# Fitting an antibody to the helices of GemA

An arginine projects from a helix of the regulatory protein GemA, from Sphingobacteriaceae, offering a binder both a positive charge and a long stem to pack against. Around it lie leucines, tyrosines and glutamates. The binder considered here is an antibody Fv.

Target sequence: MARTYTTIFAICKAHQLDYKDVVREYTGGETDSLRSLTDYQVENLEARLKALSKGDFKPKPGDAQRKKFISLAGKMRWGTTTLQIVKALDNWCLKQKYRKKLNDLNEAELNVLLTVFEAKVYSQYLSGIHK

Starting antibody: VH: EVQLEQSGAELMKPGASVKISCKATGYSFPLQAIEWIKQRPGHSLEWIGEIGIYSGVAYYNEKVKGKVTFTADASSNTAYMQLSSLTSEDSAVYYCARGFSAFDYWGQGTTLTVSS VL: DIELTQSPATLSVTPGDSVSLSCRASQSVNKNLHWYQQKSHESPRLLIKYASTRESGIPSRFSGSGSGTDFTLSINSVETEDFGVYFCQQRYSLLATFGGGTKLDIK

Predicted complex (target, then binder):
């Protein structure tokens, strides 16, 4: 039977999610490619997305900001796995004004630090690769 | 750092039920699951199944049909495994773990002893 | 169910020896085969994932090879801290399974 990603794409589109970020989260950073998944992994991802899309899940305050941190750091290749990326982010966060790891920051603190991260760290990275 | 903290050792009588908890501290990843693994003394590891803390999607090893029930509480980031109708065969260390195909984070284990 | 058979059951060595531990799958698992170390009264520790990829923080004396049905964990120059039980594990399908283990003992 031909494998399809139609439902996964539809759920991602409906919730304004980047499907590559979804796959990266599902695999713990090992891939962002749906084609790299086995049939059972695609089925499991689809089942989890369907369950979450029914509106029963509520993310913790600051989870959107934490995901943005991880996405940006991943694009800058701060690690090859989500764990490595989070360790690097924790090291960066501990050097900032609140002296807290990524998961210990509240939503307001995360907003402040994400603004700094985008403006100082990510912008500088982009400037370096376009020279 | 991600940590998995399990509830303490249990001493139970045959026929009872027990509920073991696994609290995930650290990062929230709604698309990942908590894995449950059994190890009897002197035996290998046996995968029991998994549950997504936020999705509630659970899968069970067919060998534990009717023995095990997974639940989760998203607000406390905690997964639970309930074992029913306990027998001496249920005496083991039970681990929770995280990972995709390999299990790279493990809880400290919960020792269950079923004795008359 | 995909059955994993580990051999030998026990391997007695002197520190400094090099050893190879075998894991054989009842059907192909491609590279979805992982290795763990478990010391007495401890949780398993992931050493090698996907047959050959060393986990972060694992000493370079540990290496893995193989694909399909035949897999090997190699320890070059065993150290005293390496004694314990080694398990292989697959997740080619949803149902993860583990091998019976190889006990690495001091001679």
């Amino acid at each position: 039977m031909a494998r399809t990603y139609t439902t996964i794409f539809a759920i991602c589109k409906a919730h304004q999610l980047d499907y590559k970020d979804v796959v990266r989260e599902y695999t713990g950073g090992e891939t962002d490619s749906l084609r790299s998944l086995t049939d059972y992994q695609v089925e499991n991802l689809e089942a989890r997305l369907k369950a979450l899309s029914k509106g029963d899940f509520k993310p913790k305050p600051g989870d959107a900001q934490r995901k943005k941190f991880i996405s940006l750091a991943g694009k800058m290749r701060w690690g090859t796995t989500t764990l490595q990326i989070v360790k690097a982010l924790d090291n960066w966060c501990l050097k900032q004004k609140y002296r807290k790891k990524l998961n210990d920051l509240n939503e307001a603190e995360l907003n402040v630090l994400l603004t700094v991260f985008e403006a100082k760290v990510y912008s500088q990275y982009l400037s370096g690769i376009h020279k | 750092e991600v940590q998995l903290e399990q509830s303490g050792a249990e001493l139970m009588k045959p026929g009872a039920s027990v509920k073991i908890s696994c609290k995930a501290t650290g990062y929230s990843f709604p698309l990942q699951a908590i894995e449950w693994i059994k190890q009897r003394p002197g035996h290998s590891l046996e995968w029991i199944g998994e549950i997504g803390i936020y999705s509630g999607v659970a899968y069970y090893n067919e060998k534990v049909k009717g023995k095990v029930t997974f639940t989760a509480d998203a607000s406390s980031n905690t997964a639970y495994m309930q074992l029913s109708s306990l027998t001496s065969e249920d005496s083991a260390v039970y681990y929770c773990a995280r990972g995709f195909s390999a299990f790279d984070y493990w809880g400290q284990g919960t020792t269950l002893t079923v004795s008359s | 169910d995909i059955e994993l058979t580990q051999s030998p059951a026990t391997l007695s060595v002197t520190p400094g020896d090099s050893v190879s531990l075998s894991c054989r799958a009842s059907q192909s698992v491609n590279k979805n085969l992982h290795w763990y170390q478990q010391k007495s009264h401890e949780s398993p520790r992931l050493l090698i994932k996907y047959a050959s990829t060393r986990e972060s923080g694992i000493p370079s004396r540990f290496s893995g090879s193989g694909s399909g049905t035949d897999f090997t964990l190699s320890i070059n120059s065993v150290e005293t801290e390496d004694f314990g039980v080694y398990f292989c594990q697959q997740r080619y399908s949803l149902l993860a399974t583990f091998g019976g283990g190889t006990k690495l003992d001091i001679k």

The prefixes H: and L: mark heavy- and light-chain residues, and unprefixed residues belong to GemA. Numbering is sequential along each chain. Each variant is made from, and compared with, the best design so far, called the parent. All structures and outcomes here are computed predictions, plausible but untested by experiment.

## The third loops, Tyr40 and Gln41

Predicted binding strength for the variant with glycine in place of L:Leu94 seems about level with the parent. This CDR-L3 leucine rests against Tyr40, which glycine hardly reaches, and the backbone hydrogen bond from L:Arg91 to Tyr40 also disappears. H:Tyr59 now meets Tyr40, perhaps compensating. The leucine stays.

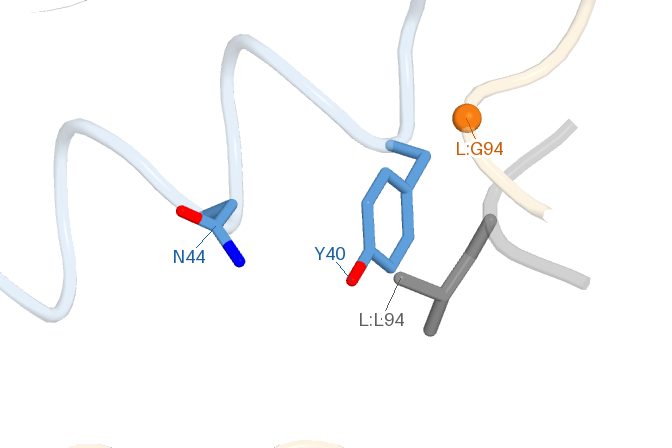
Glycine (orange) in place of L:Leu94 (gray), with the target's Tyr40 and Asn44 in blue. In every panel, a dashed line is a polar contact in that particular model; a bond that most other predictions lack is treated as absent in the text.

The model suggests that threonine in place of H:Tyr27, with tryptophan in place of H:Phe100, leaves affinity lower than before. In CDR-H3, tryptophan keeps the contacts with Tyr26, Thr27 and Gln41 and adds Glu30 and Leu37. In CDR-H1, the small threonine gives up the tyrosine's packing against Val86, Leu102 and Asn103. That loss may outweigh the gain, although neither change is tested alone. Both are dropped.

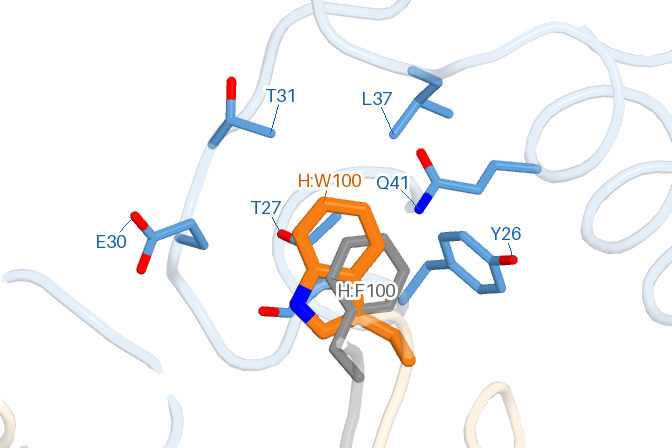
Tryptophan in place of H:Phe100, among Tyr26, Thr27, Glu30, Leu37 and Gln41.

For tyrosine in place of L:Arg91, predicted binding is far lower. The arginine bonds to Tyr40 through its backbone, which tyrosine could also supply, so the side chain may matter indirectly, perhaps by shaping the loop. The variant cannot be placed reliably on GemA, leaving the cause uncertain. Arginine is retained.

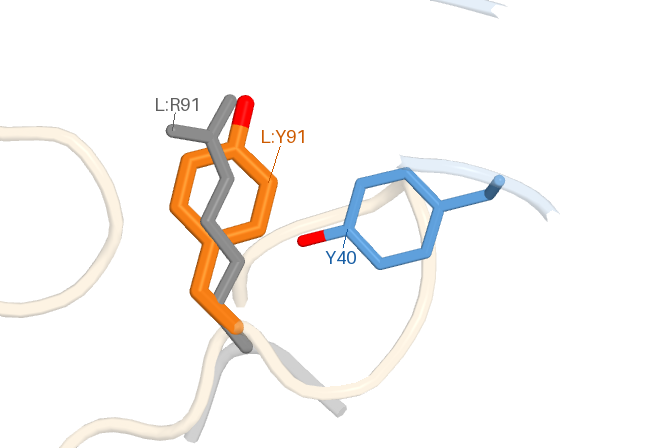
Tyrosine in place of L:Arg91, overlaid on the parent's pose near Tyr40.

With proline in place of H:Tyr59 and phenylalanine in place of L:Leu94, modelled binding strength seems roughly level with the parent. Proline loses the CDR-H2 tyrosine's hydrogen bond and packing with Asn44, while phenylalanine spans both Tyr40 and Asn44. One ring may partly stand in for the other. The parent is unchanged.

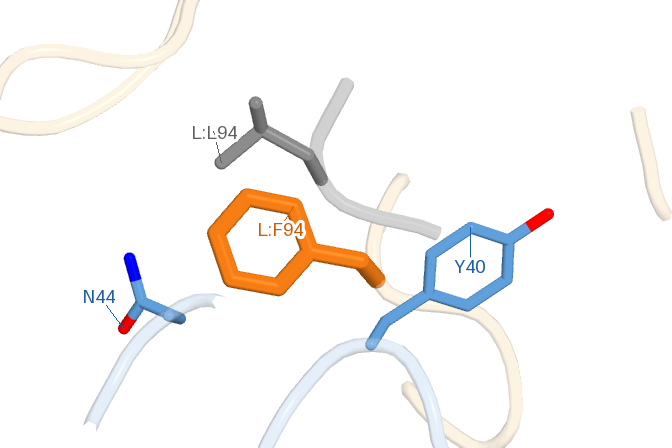
Phenylalanine in place of L:Leu94, beside Tyr40 and Asn44.

## The heavy chain around Arg48 and Phe57

The model suggests that arginine in place of H:Phe29 and tryptophan in place of H:Ala33 leave affinity far lower than before. In the parent, the phenylalanine lies against Glu25, Ile70 and Thr82, and the alanine just grazes Arg48. A charge near Ile70 or a bulky ring near Arg48 could be disruptive, but no dependable pose emerges to distinguish them. Neither is kept.

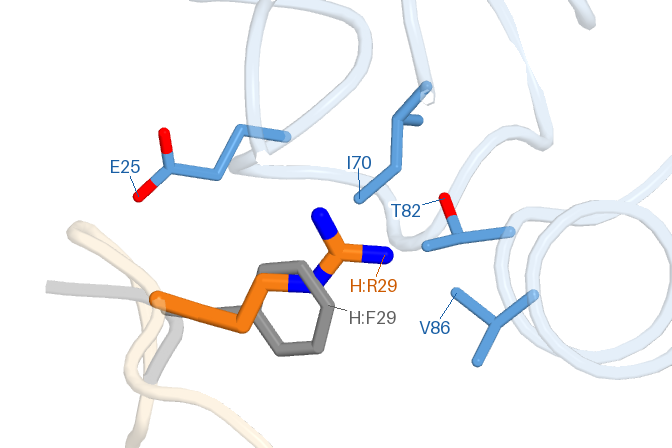
Arginine in place of H:Phe29, overlaid on the parent's pose with Glu25, Ile70, Thr82 and Val86.

For asparagine in place of H:Tyr27, arginine in place of H:Tyr54 and phenylalanine in place of L:Arg91, computed binding is far lower. The variant removes rings that cover Val86 and Phe57, and its own contacts cannot be assigned with confidence. An aromatic residue at L:91 has already fared badly alone, so the heavy-chain changes need not be responsible. All three are discarded.

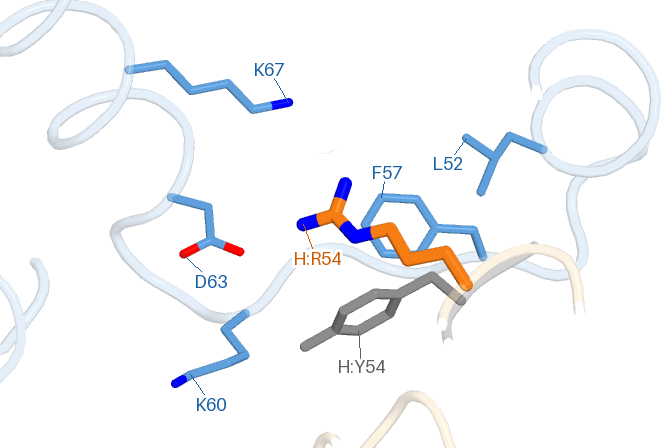
Arginine in place of H:Tyr54, overlaid on the parent's pose with Leu52, Phe57, Lys60, Asp63 and Lys67.

Predicted binding strength with threonine in place of H:Ser28 and aspartate in place of H:Ser55 seems higher than for the parent. The CDR-H2 aspartate preserves serine's packing against Arg48 and Leu52 and adds a salt bridge to Arg48. Threonine, with its extra methyl group, settles against Val86, whereas serine only brushes Lys60 and Asp63. H:Val57 gains a backbone hydrogen bond to Arg48 as H:Leu31 loses its bonds to Glu25 and Arg48. Either change could supply the benefit, and both enter the new parent.

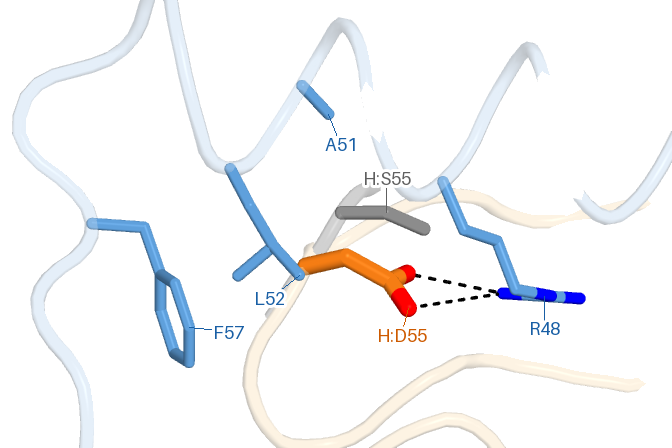
Aspartate in place of H:Ser55, with Arg48, Ala51, Leu52 and Phe57.

The model suggests that leucine in place of H:Pro30, asparagine in place of H:Ser101 and leucine in place of H:Tyr105 leave affinity higher than before. The proline lies against Glu25, whereas H:Leu30 reaches Leu52 and Phe57, natural partners for a nonpolar side chain. H:Asn101 turns a glancing contact with Gln41 into a hydrogen bond. H:Leu105 largely releases Leu83, which H:Asp104 now contacts. The contributions cannot be separated, and all three changes are carried forward.

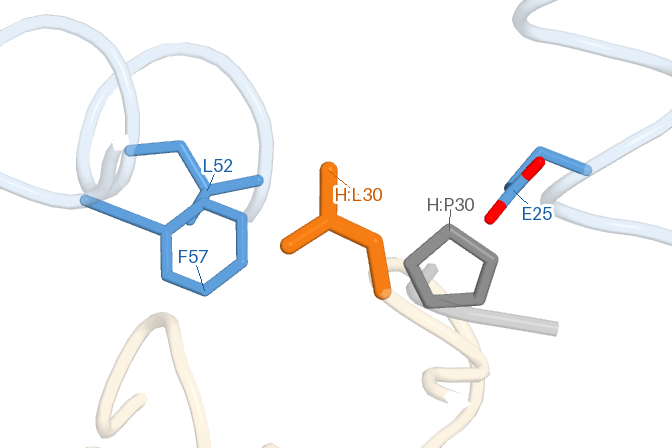
Leucine in place of H:Pro30, with Glu25, Leu52 and Phe57.

For serine in place of H:Phe29 and histidine in place of L:Leu94, predicted binding is essentially steady. Serine trades packing against Thr82 and Leu83 for a hydrogen bond to Glu25, while histidine maintains the contact with Tyr40. A ring at H:29 therefore appears dispensable, possibly because the polar contact offsets its loss. The parent stands.

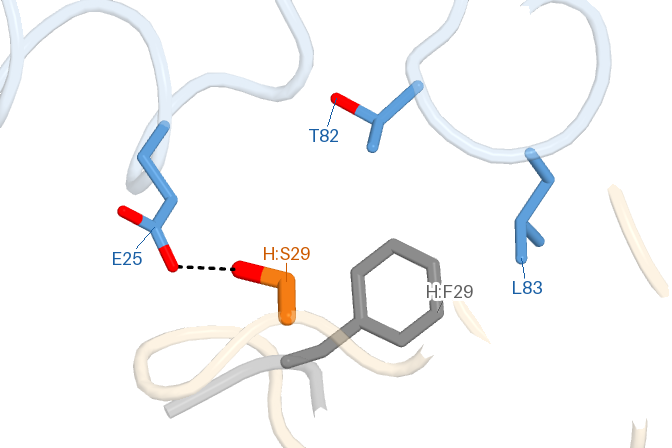
Serine in place of H:Phe29, with Glu25, Thr82 and Leu83.

## The rim of the interface

Computed binding strength for the variant with glutamate in place of L:Tyr92 seems higher than for the parent. Tyrosine only skims Tyr40, and glutamate only skims Thr38 and Tyr40, so direct contacts do not explain the result. The effect may be indirect: L:Arg91 recovers its backbone hydrogen bond to Tyr40, and the framework residue H:Val2 meets Val86. This variant becomes the parent.

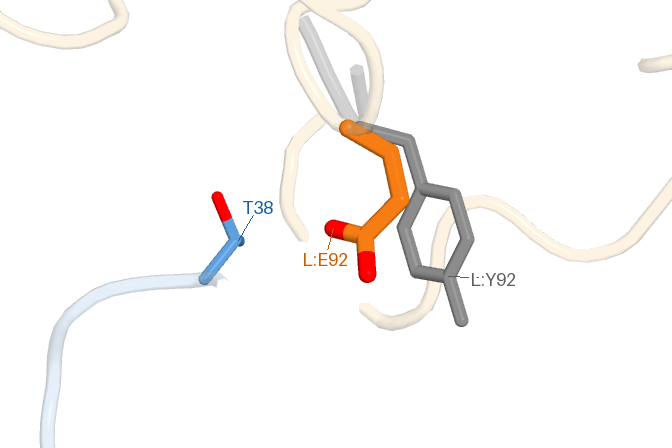
Glutamate in place of L:Tyr92, near Thr38.

The model suggests that arginine in place of H:Gly26, arginine in place of L:Tyr50 and glycine in place of L:Ser93 leave affinity lower than before. The CDR-L2 tyrosine lies against Glu30 and hydrogen-bonds to it, but its replacement scarcely engages that residue despite the complementary charge. H:Arg26 finds no lasting partner, L:93 remains peripheral, and H:Asn101 loses its bond to Gln41. The lost hydrogen bonds are a plausible cause, and the changes are set aside.

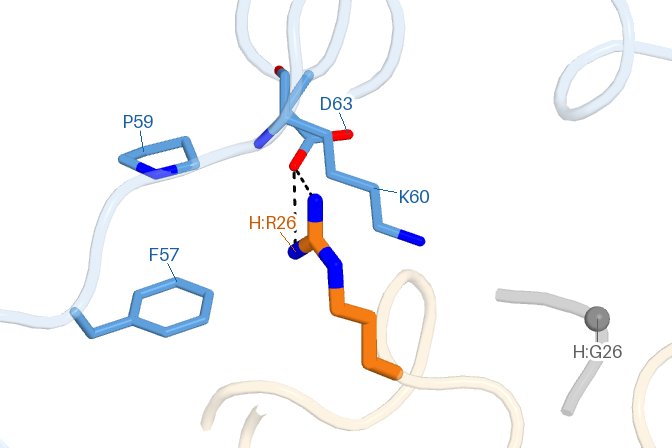
Arginine in place of H:Gly26, with the parent overlaid on the new pose near Phe57, Pro59, Lys60 and Asp63.

## CDR-H1 and the surface around Glu25

For asparagine in place of H:Leu31, leucine in place of L:Ser56 and histidine in place of L:Glu92, modelled binding is far lower. H:Leu31 nestles among Val22, Glu25, Tyr26 and Leu49, bridging two helices, whereas asparagine holds only Tyr26. A polar amide probably suits this largely nonpolar site poorly. Both light-chain positions make little contact before or after, though removing the favorable glutamate may also contribute. The parent is retained.

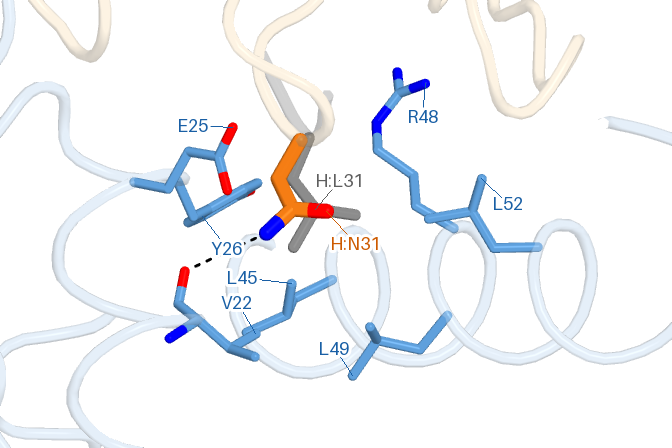
Asparagine in place of H:Leu31, with residues including Val22, Glu25, Tyr26 and Leu49.

With leucine in place of H:Tyr27, arginine in place of H:Leu30 and glutamate in place of H:Gly52, predicted binding strength seems far lower than for the parent. The parent's tyrosine covers Ile70 and Val86, its leucine covers Leu52 and Phe57, and its glycine lightly touches Arg48. Arginine may be ill suited to the nonpolar patch, and glutamate may lack room, but without a trustworthy pose these remain conjectures. None is adopted.

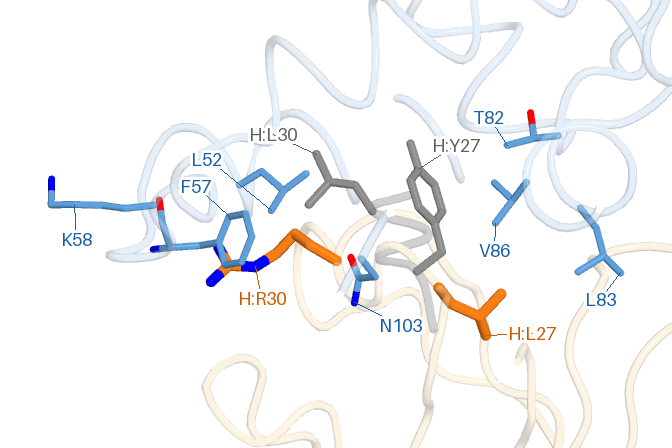
Arginine in place of H:Leu30 and leucine in place of H:Tyr27, overlaid on the parent's pose near Leu52, Phe57, Leu83 and Val86.

The model suggests that arginine in place of H:Tyr27 and proline in place of H:Leu30 leave affinity lower than before. Arginine forms a salt bridge with Glu25 but abandons Ile70 and Val86, while proline gives up Leu52 and Phe57. The new charge pair apparently cannot repay the lost packing, and the parent stays.

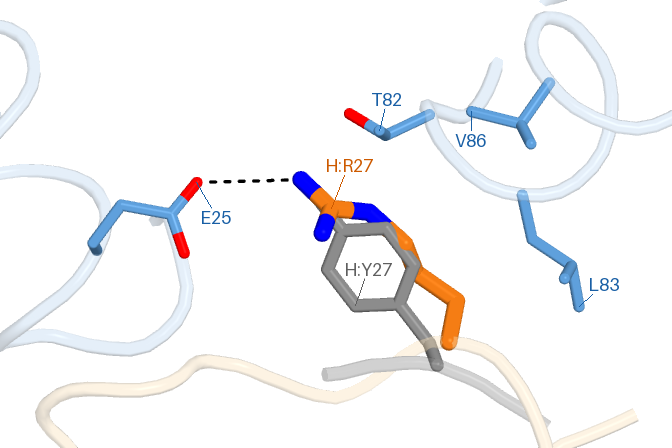
Arginine in place of H:Tyr27, with the parent overlaid on the new pose near Glu25, Thr82, Leu83 and Val86.

## The interface as a whole

The best design carries H:Thr28, H:Leu30, H:Asp55, H:Asn101, H:Leu105 and L:Glu92. It is predicted to bind far better than the starting antibody, with a confidently modelled interface.

Final antibody: VH: EVQLEQSGAELMKPGASVKISCKATGYTFLLQAIEWIKQRPGHSLEWIGEIGIYDGVAYYNEKVKGKVTFTADASSNTAYMQLSSLTSEDSAVYYCARGFNAFDLWGQGTTLTVSS VL: DIELTQSPATLSVTPGDSVSLSCRASQSVNKNLHWYQQKSHESPRLLIKYASTRESGIPSRFSGSGSGTDFTLSINSVETEDFGVYFCQQRESLLATFGGGTKLDIK

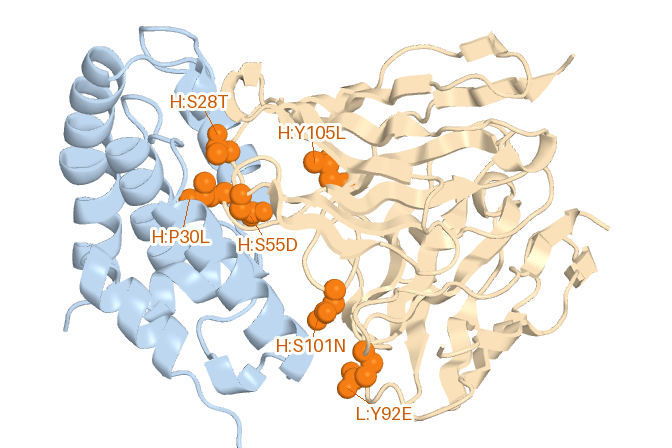
The final complex, with GemA pale blue, the antibody pale orange and side chains that differ from the start as orange spheres.

The predictions favor nonpolar packing from CDR-H1: tyrosine at H:27 against Ile70 and Val86, leucine at H:30 against Leu52 and Phe57, and leucine at H:31 between Val22 and Leu49. Arg48 takes acidic partners at H:50 and H:55. Nearby, H:Phe100 covers Tyr26 and Leu37, while H:Asn101 and L:Tyr50 offer hydrogen bonds to Gln41 and Glu30. These preferences are inferred from contacts and grouped changes. Single changes support arginine over tyrosine at L:91, glutamate over tyrosine at L:92, and some freedom at L:94.

The predictions disfavor aromatic residues at L:91 and combinations that exchange the packing at H:27, H:30 or H:31 for small polar or charged side chains. On this surface, a new salt bridge looks most useful when the packing around it is preserved.